The target is the ribosomal protein S18 acetylase RimI from Halolactibacillus.

Target sequence: MIRLAIETDLAAIMGIVKEVIEEMGERGSVQWSSNYPSCEDFLRDIKKSELYVCEQAEGITGMCTFSHTGHEEYGEIPFTTTNALTIKRLAVSPSHRNKGISHQFMAAILQLAEETNKAAINGDTFKNNPHAQKFFLKHEFQWIAERPDDDRDVPLYYFERLLK

Starting minibinder sequence: MEEDEEERLSLEEIAEILREMPLSDLYKLAEELMEYIKDNGDILLFDAVRRLIKEKAGPAARPFIQEADEFLSRVLRESEDDDDEAAFR

Predicted starting complex, target first:
């Protein structure tokens, strides 16, 4: 079940983050680290009522932020519209993969976008994250732009799905 | 060395190059990509070319676009990647 996160979920969320960082390191992907996403990033999202979790009988199996504000640089990206929800900080626990959990998050953000009259969903990932790039393409997102990221020696790729 | 860095064109630069291409060359490029996809960069390029052909050719491209859509769906399904392995910034 996809539900809004609460502060008592943070320990489980950070446990999943640790697992995903270890998995990324084994595959040579370094998008997430001990410095990002932080516990404070997730707490901020919880307080804005934008962080969601997938809860099952055994506990929390994944998280995703549905952001109304996107990232700082989004005003410079040639998205078709600014009336969008941004899908951020998606991860599924490695032990609960291949169960359609990320598809459940996508269905949830699509429903929220409809309820809040958004014209699009947007998001981004790094050039060296083929999993996220394929996920965006599978869900009918269009590659919009690329931007160098000075903090990481890999450009960011930006995607947009128009609703309607 | 500079030739090795040629593929560091921005998305805007790539899109401008594609928009300047004759429609016949866009079809050729799409068909070449359908014969051999090397990496994710080729998948993104194919998607861009497919969308541009759809925009420029309109209804005349319908049989090709159906083939291209089926190809893209197949490539994405046949990837070893599980959707649940995605992680976003």
């Amino acid at each position: 079940m996809i539900r809004l996160a609460i502060e008592t979920d943070l320990a489980a969320i950070m446990g999943i983050v640790k697992e995903v960082i270890e998995e990324m390191g084994e595959r040579g992907s370094v998008q997430w680290s001990s410095n990002y996403p932080s516990c404070e990033d997730f707490l901020r999202d919880i307080k804005k009522s934008e962080l969601y979790v997938c809860e099952q009988a055994e506990g929390i199996t994944g998280m995703c932020t549905f952001s109304h504000t996107g990232h700082e640089e989004y005003g410079e990206i040639p998205f078709t519209t600014t009336n969008a929800l941004t899908i951020k900080r998606l991860a599924v626990s490695p032990s609960h993969r291949n169960k359609g959990i990320s598809h459940q998050f996508m269905a949830a953000i699509l429903q929220l976008a409809e309820e809040t009259n958004k014209a699009a969903i947007n998001g981004d990932t790094f050039k060296n994250n083929p999993h996220a790039q394929k996920f965006f393409l599978k869900h009918e997102f269009q590659w919009i732009a690329e931007r160098p990221d000075d903090d990481r020696d890999v450009p960011l790729y930006y995607f947009e799905r128009l609703l309607k | 060395m500079e030739e090795d860095e040629e593929e560091r064109l921005s998305l805007e630069e790539i899109a401008e190059i594609l928009r300047e291409m004759p429609l016949s060359d866009l079809y050729k490029l799409a068909e070449e990509l359908m014969e051999y996809i090397k990496d994710n960069g080729d998948i993104l390029l194919f998607d861009a070319v497919r969308r541009l052909i759809k925009e420029k050719a309109g209804p005349a491209a319908r049989p090709f676009i159906q083939e291209a859509d089926e190809f893209l769906s197949r490539v994405l399904r046949e990837s070893e990647d599980d959707d649940d392995e995605a992680a976003f910034r």

All structures and outcomes here are computed predictions, and none has been tested by experiment.

## Variant 1: L44F and E85H

Honestly, the L44F/E85H variant looks like a step backward in predicted binding, so the starting design stays the reference. On binder helix 3, Phe44 keeps leucine's contacts with target Leu137, Tyr157 and Phe159 and adds Gln133. In the binder's tail, His85 loses glutamate's salt bridge to target Arg27 and hydrogen bond to His131. Binder Asp81 also loses its bridge to target Lys134. The missing charge pairs may explain the drop, though neither substitution is isolated.

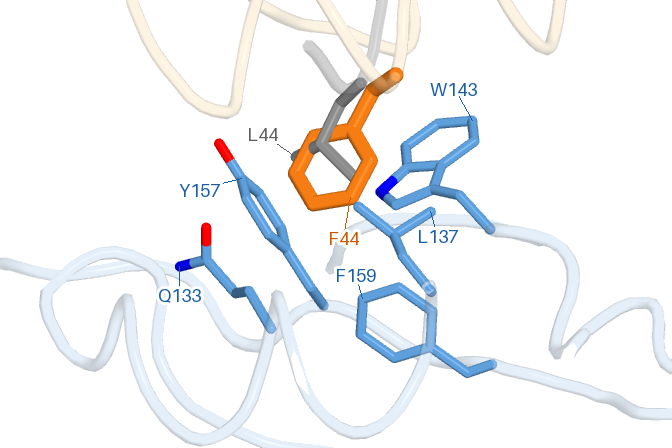
L44F, with the old side chain gray, the new one orange, and target Gln133, Leu137, Trp143, Tyr157 and Phe159 blue. Each close-up shows one of several predicted models, with close polar atoms joined by dashes; a bond that most other predictions lack is treated as absent in the text.

## Variant 2: D81H

The predicted binding outlook for D81H is neutral, and the reference stands. Binder Asp81 rests against target His131 and pairs with Lys134, whereas histidine finds no lasting partner. That salt bridge appears dispensable, as charge pairs competing with water often are.

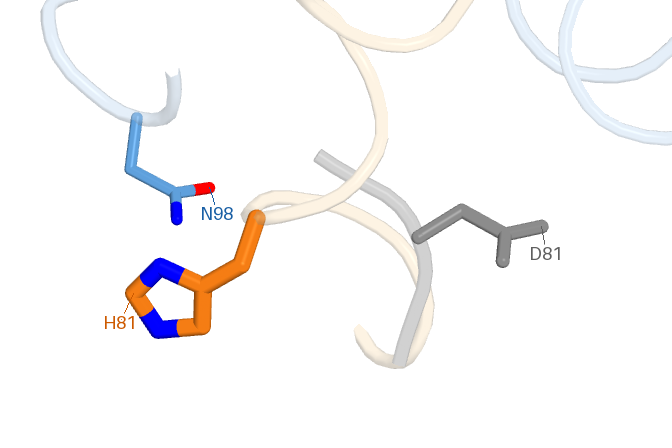
D81H near target Asn98, with the old binder overlaid on the new pose.

## Variant 3: L44N and D84A

According to the prediction, L44N with D84A makes the binder far worse at holding the target, and both are dropped. The variant cannot be placed reliably, so only the old contacts offer clues. Binder Asp84 hydrogen-bonds to the target backbone from Asn98 through Ser102, a cradle suited to a carboxylate, which alanine lacks. Asparagine at binder position 44 would bring a polar amide to a hydrophobic patch. Either could be costly.

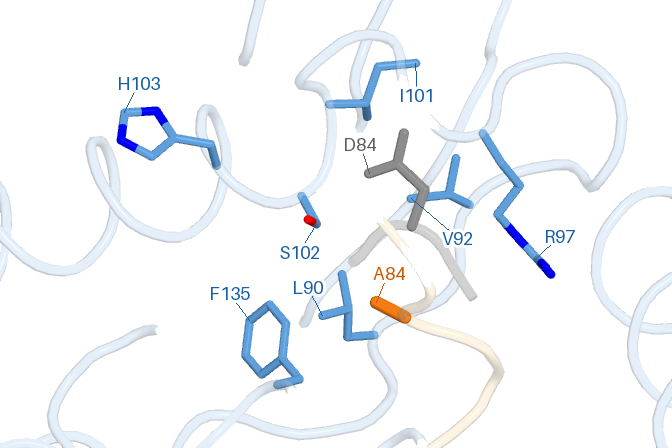
D84A among target Val92, Arg97, Ile101 and Ser102.

## Variant 4: D82G

D82G leaves predicted binding about the same and is not kept. Binder Asp82 hydrogen-bonds to the backbone of target Asn98, while glycine only grazes target His131, which binder Ala86 now also meets. The side chain at 82 seems to contribute little.

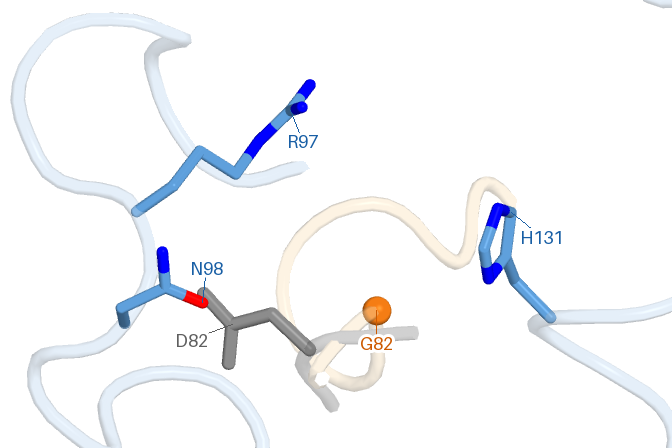
D82G beside target Arg97, Asn98 and His131.

## Variant 5: L11M

The L11M variant looks like an improvement in predicted binding and becomes the reference. On binder helix 1, Leu11 touches only target Trp143. Methionine keeps that contact, reaches target Tyr157 and makes a backbone hydrogen bond to Glu146. Its longer, flexible chain probably fits this aromatic surface better, and the gain comes despite lost polar contacts at binder Asp81 and Asp82.

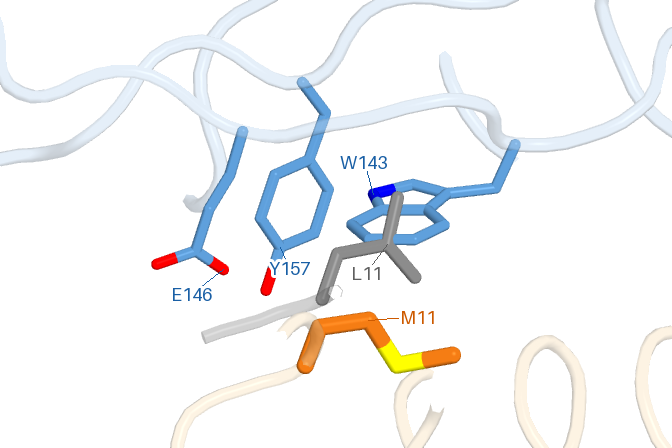
L11M with target Trp143, Glu146 and Tyr157, the old binder superimposed on the new pose.

## Variant 6: L76I and A87Y

For L76I with A87Y, the predicted binding outlook is strongly negative, so neither is kept. On binder helix 4, Ile76 still meets target Leu137 and Lys138 but loses leucine's contact with Lys134 and backbone hydrogen bond to Lys138. Binder Ala87 uses its backbone to bond to target Gln31 and Asn129. Tyrosine gives up the Gln31 bond, reaches target Val20, Met24 and Ala91, and hydrogen-bonds to Glu23 and Arg97. Despite these additions, the ring may be too bulky, or a β-branched residue may suit the helix poorly.

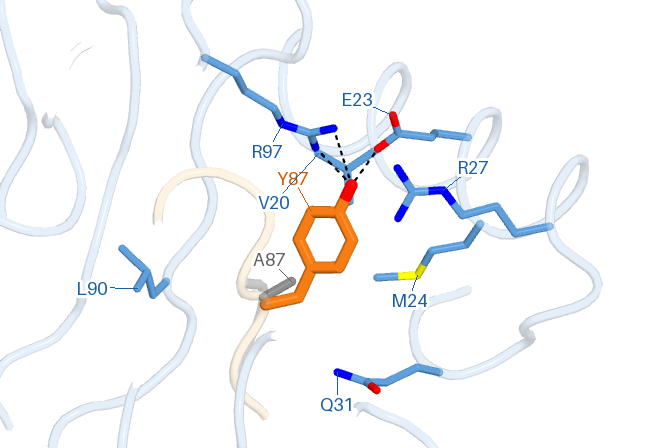
A87Y among target Val20, Glu23, Met24, Gln31 and Arg97.

## Variant 7: L76K and D82V

The prediction has L76K with D82V holding the target far less well, and the reference stays. No dependable arrangement of the complex emerges. In the reference, binder Asp82 touches target His131, and binder Leu76 lies against target Lys134, Leu137 and Lys138. A positive charge between those lysines is the likelier culprit, since position 82 tolerates glycine, but valine may contribute.

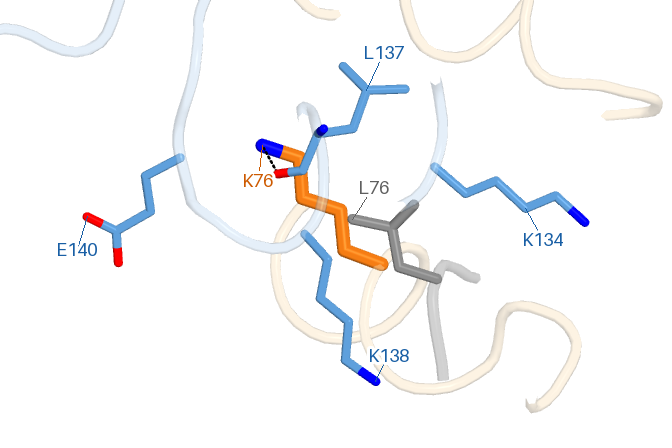
L76K with target Lys134, Leu137, Lys138 and Glu140.

## Variant 8: D81Q and F88I

D81Q with F88I makes little difference to computed binding, and the pair is set aside. Binder Gln81 meets target His131 and Lys134, where aspartate only brushes Asn98. Binder Ile88 takes phenylalanine's place in the hydrophobic pocket of target Ile87, Leu90, Phe135 and Phe136. It loses target Ala132 and a hydrogen bond to Trp32, but extends its backbone pairing from target Leu90 to Arg89 as well, plausibly an even trade.

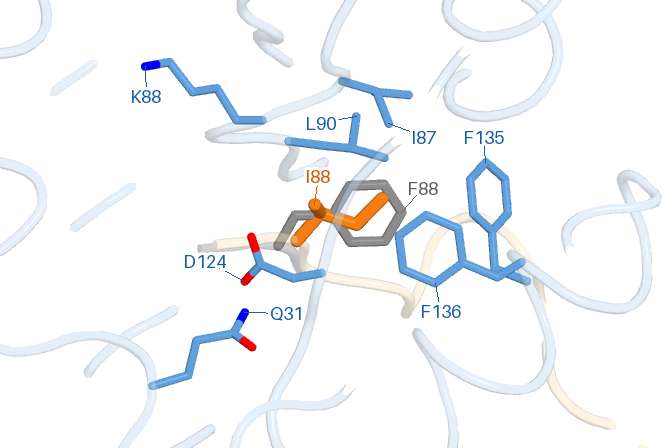
F88I among target Ile87, Lys88, Leu90, Phe135 and Phe136.

## Variant 9: A87Q and F88I

Frankly, A87Q with F88I looks like a step forward in predicted binding, and both join L11M in the reference. Binder Gln87 retains alanine's backbone hydrogen bonds, adds one to target Thr125 and touches Val20. Binder Ile88 repeats its pocket contacts and backbone pairing. Comparison with variant 8 points toward glutamine, but that variant also alters position 81, so the credit stays with the pair.

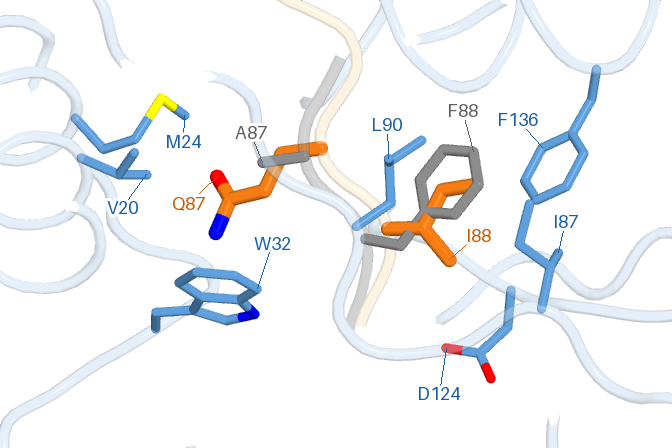
F88I and A87Q with target Val20, Met24, Trp32, Ile87, Leu90 and Phe136.

## Variant 10: M11K and A15E

The computed binding outlook for M11K with A15E is sharply negative, and both are discarded. Binder Lys11 stays on target Trp143 and meets Ile144 and Ala145, but loses methionine's Tyr157 contact and Glu146 hydrogen bond. Binder Ala15 also rests on target Trp143, whereas glutamate has no stable partner. Charged side chains probably suit this aromatic patch poorly, though their separate costs are unknown.

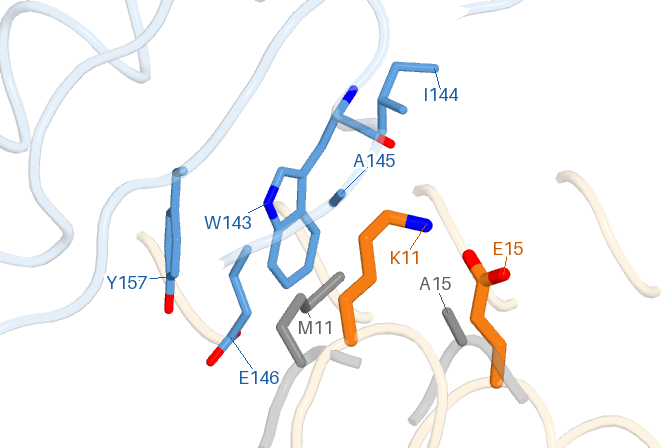
M11K and A15E beside target Trp143, Ile144, Ala145, Glu146 and Tyr157.

## Variant 11: D82E

According to the prediction, D82E leaves the binder no better or worse at holding the target, so the reference is unchanged. Binder Asp82 lies against target Arg97 and Asn98. The longer glutamate instead hydrogen-bonds to target His131 and forms a salt bridge with Lys134, apparently exchanging one set of polar contacts for an equivalent one.

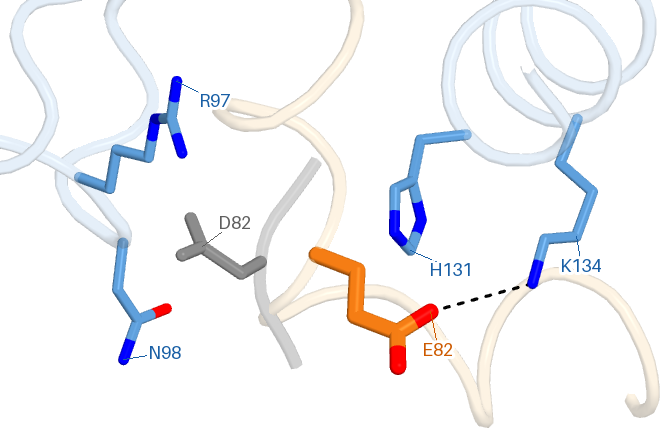
D82E with target Arg97, Asn98, His131 and Lys134.

## Variant 12: N40V and L72F

N40V with L72F makes predicted binding stronger, and both enter the reference. Binder Val40 trades asparagine's hydrogen bond to target Gln133 for packing against it, while keeping Pro130 and Lys134. Binder Phe72 reaches target Leu137, where leucine makes no persistent contact. Better nonpolar coverage of this target helix is a reasonable explanation, with either or both substitutions responsible.

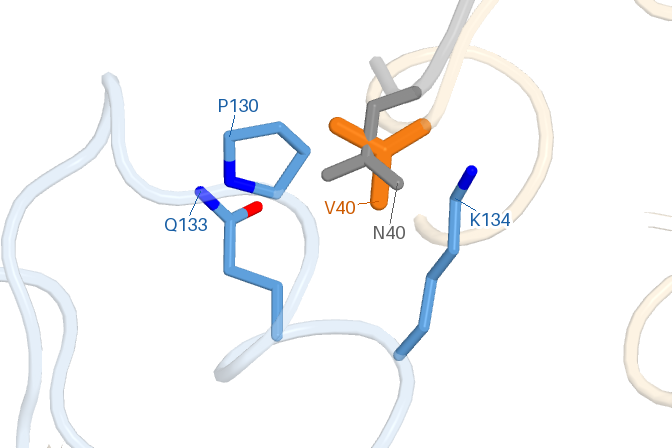
N40V against target Pro130, Gln133 and Lys134.

## Variant 13: A48I and D83A

Honestly, A48I with D83A looks like a wash in the prediction, and neither is retained. Binder Ile48 reaches target Trp143, which alanine does not, but binder Leu44 shifts toward that ring and away from target Leu137 and Phe159. Binder Ala83 loses aspartate's salt bridge to target Lys138 and hydrogen bond to His103, keeps its backbone bond to Ser102 and gains Phe135. The gains and losses may cancel.

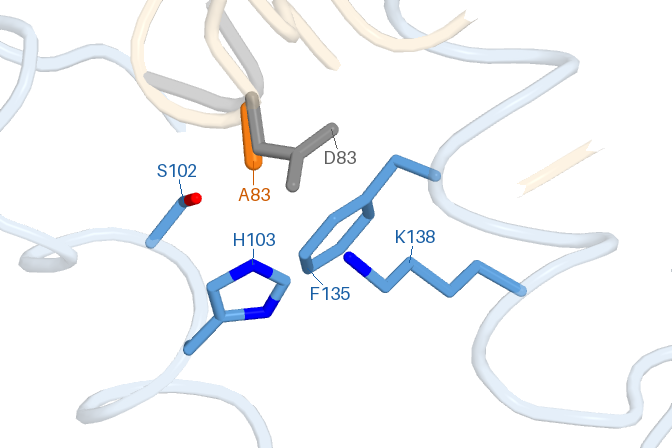
D83A beside target Ser102, His103, Phe135 and Lys138.

## Variant 14: E12T and S79E

The expected binding outlook for E12T with S79E is neutral, leaving the reference in place. Binder Thr12 gives up glutamate's contact with target Trp143 but hydrogen-bonds to Glu146. Binder Glu79 forms a salt bridge with target Lys134, which serine scarcely reaches. These new polar bonds may only repay the cost of shedding water.

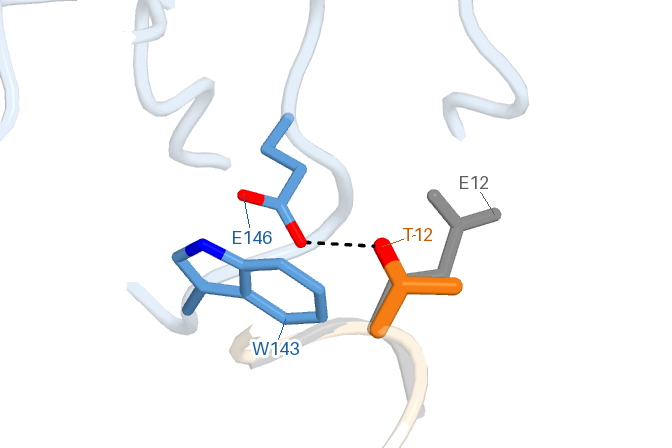
E12T next to target Trp143 and Glu146.

## Variant 15: L76D and I88F

L76D with I88F is predicted to make the binder much worse at holding the target, and the pair is dropped. Binder Asp76 keeps only target Lys138, losing Lys134 and Leu137. Binder Phe88 resumes its earlier pocket contacts and loses the backbone pairing with target Arg89. Because earlier references accommodate phenylalanine, suspicion falls mainly on position 76, where even a charge complementary to the lysines may not replace leucine's packing.

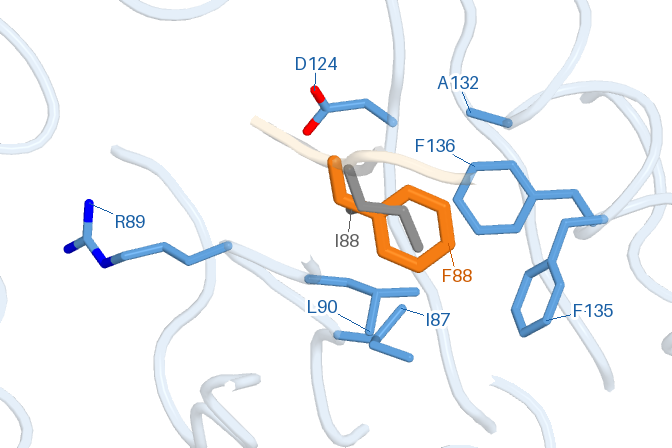
I88F among target Ile87, Arg89, Leu90, Ala132, Phe135 and Phe136.

## Variant 16: D47V and D81Y

D47V with D81Y makes modelled binding much weaker, and the reference holds. Binder Val47 settles against target Leu137, which aspartate only skims. Binder Tyr81 gives up the salt bridge to target Lys134 and spreads across Lys134, Phe135 and Lys138. Meanwhile, binder Leu76 loses target Leu137, and binder Met11 and Asp83 lose hydrogen bonds. The new side chains may displace better contacts, though neither can be singled out.

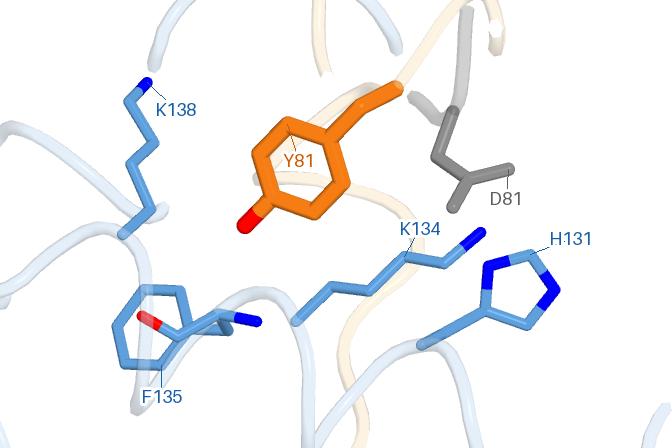
D81Y with target His131, Lys134, Phe135 and Lys138.

## The resulting design and the target's preferences

The best design is variant 12, which carries L11M, N40V, L72F, A87Q and F88I. It is predicted to bind far better than the start, with a confidently modelled interface.

Final sequence: MEEDEEERLSMEEIAEILREMPLSDLYKLAEELMEYIKDVGDILLFDAVRRLIKEKAGPAARPFIQEADEFFSRVLRESEDDDDEAQIR

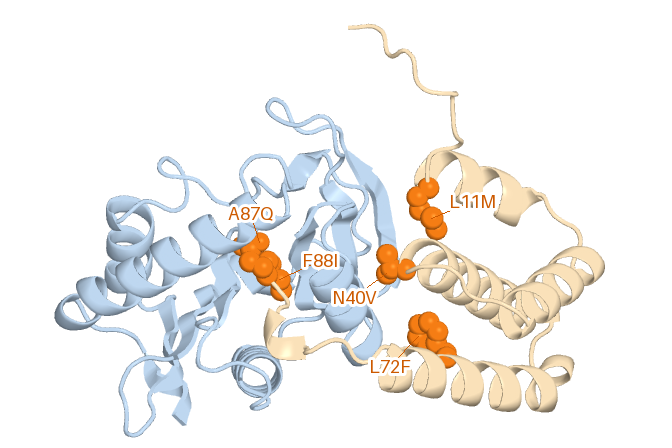
The whole final complex, with the target pale blue, the binder pale orange and side chains that differ from the start as orange spheres.

On the binder's helices, the predictions favor nonpolar side chains. Methionine at 11, against target Trp143 and Tyr157, is the only gain traced to a single substitution, and Ala15 sits beside it. Binder Leu44 covers target Leu137, Tyr157 and Phe159. Binder Leu76, together with the Val40/Phe72 pair, covers the target helix from Pro130 to Lys138.

In the binder's tail, the favored design keeps Asp84 in the target's backbone cradle and Glu85 opposite target Arg27. It combines glutamine at 87 with isoleucine at 88, which fills a hydrophobic pocket while pairing with the target strand. Binder Arg89 bridges target Glu73 and Asp124, although no variant tests it. Binder positions 81 to 83 are more forgiving and can lose individual polar contacts with little predicted change.

The predictions argue against charges at binder positions 11, 15 and 76, replacing Leu44 or Leu76, removing the acids at 84 and 85, and placing tyrosine at 81 or 87 or valine at 47 or 82. Each warning is an inference from paired substitutions. Extra contacts alone do not ensure better predicted binding, particularly when they come at the expense of existing hydrophobic packing and backbone hydrogen bonds.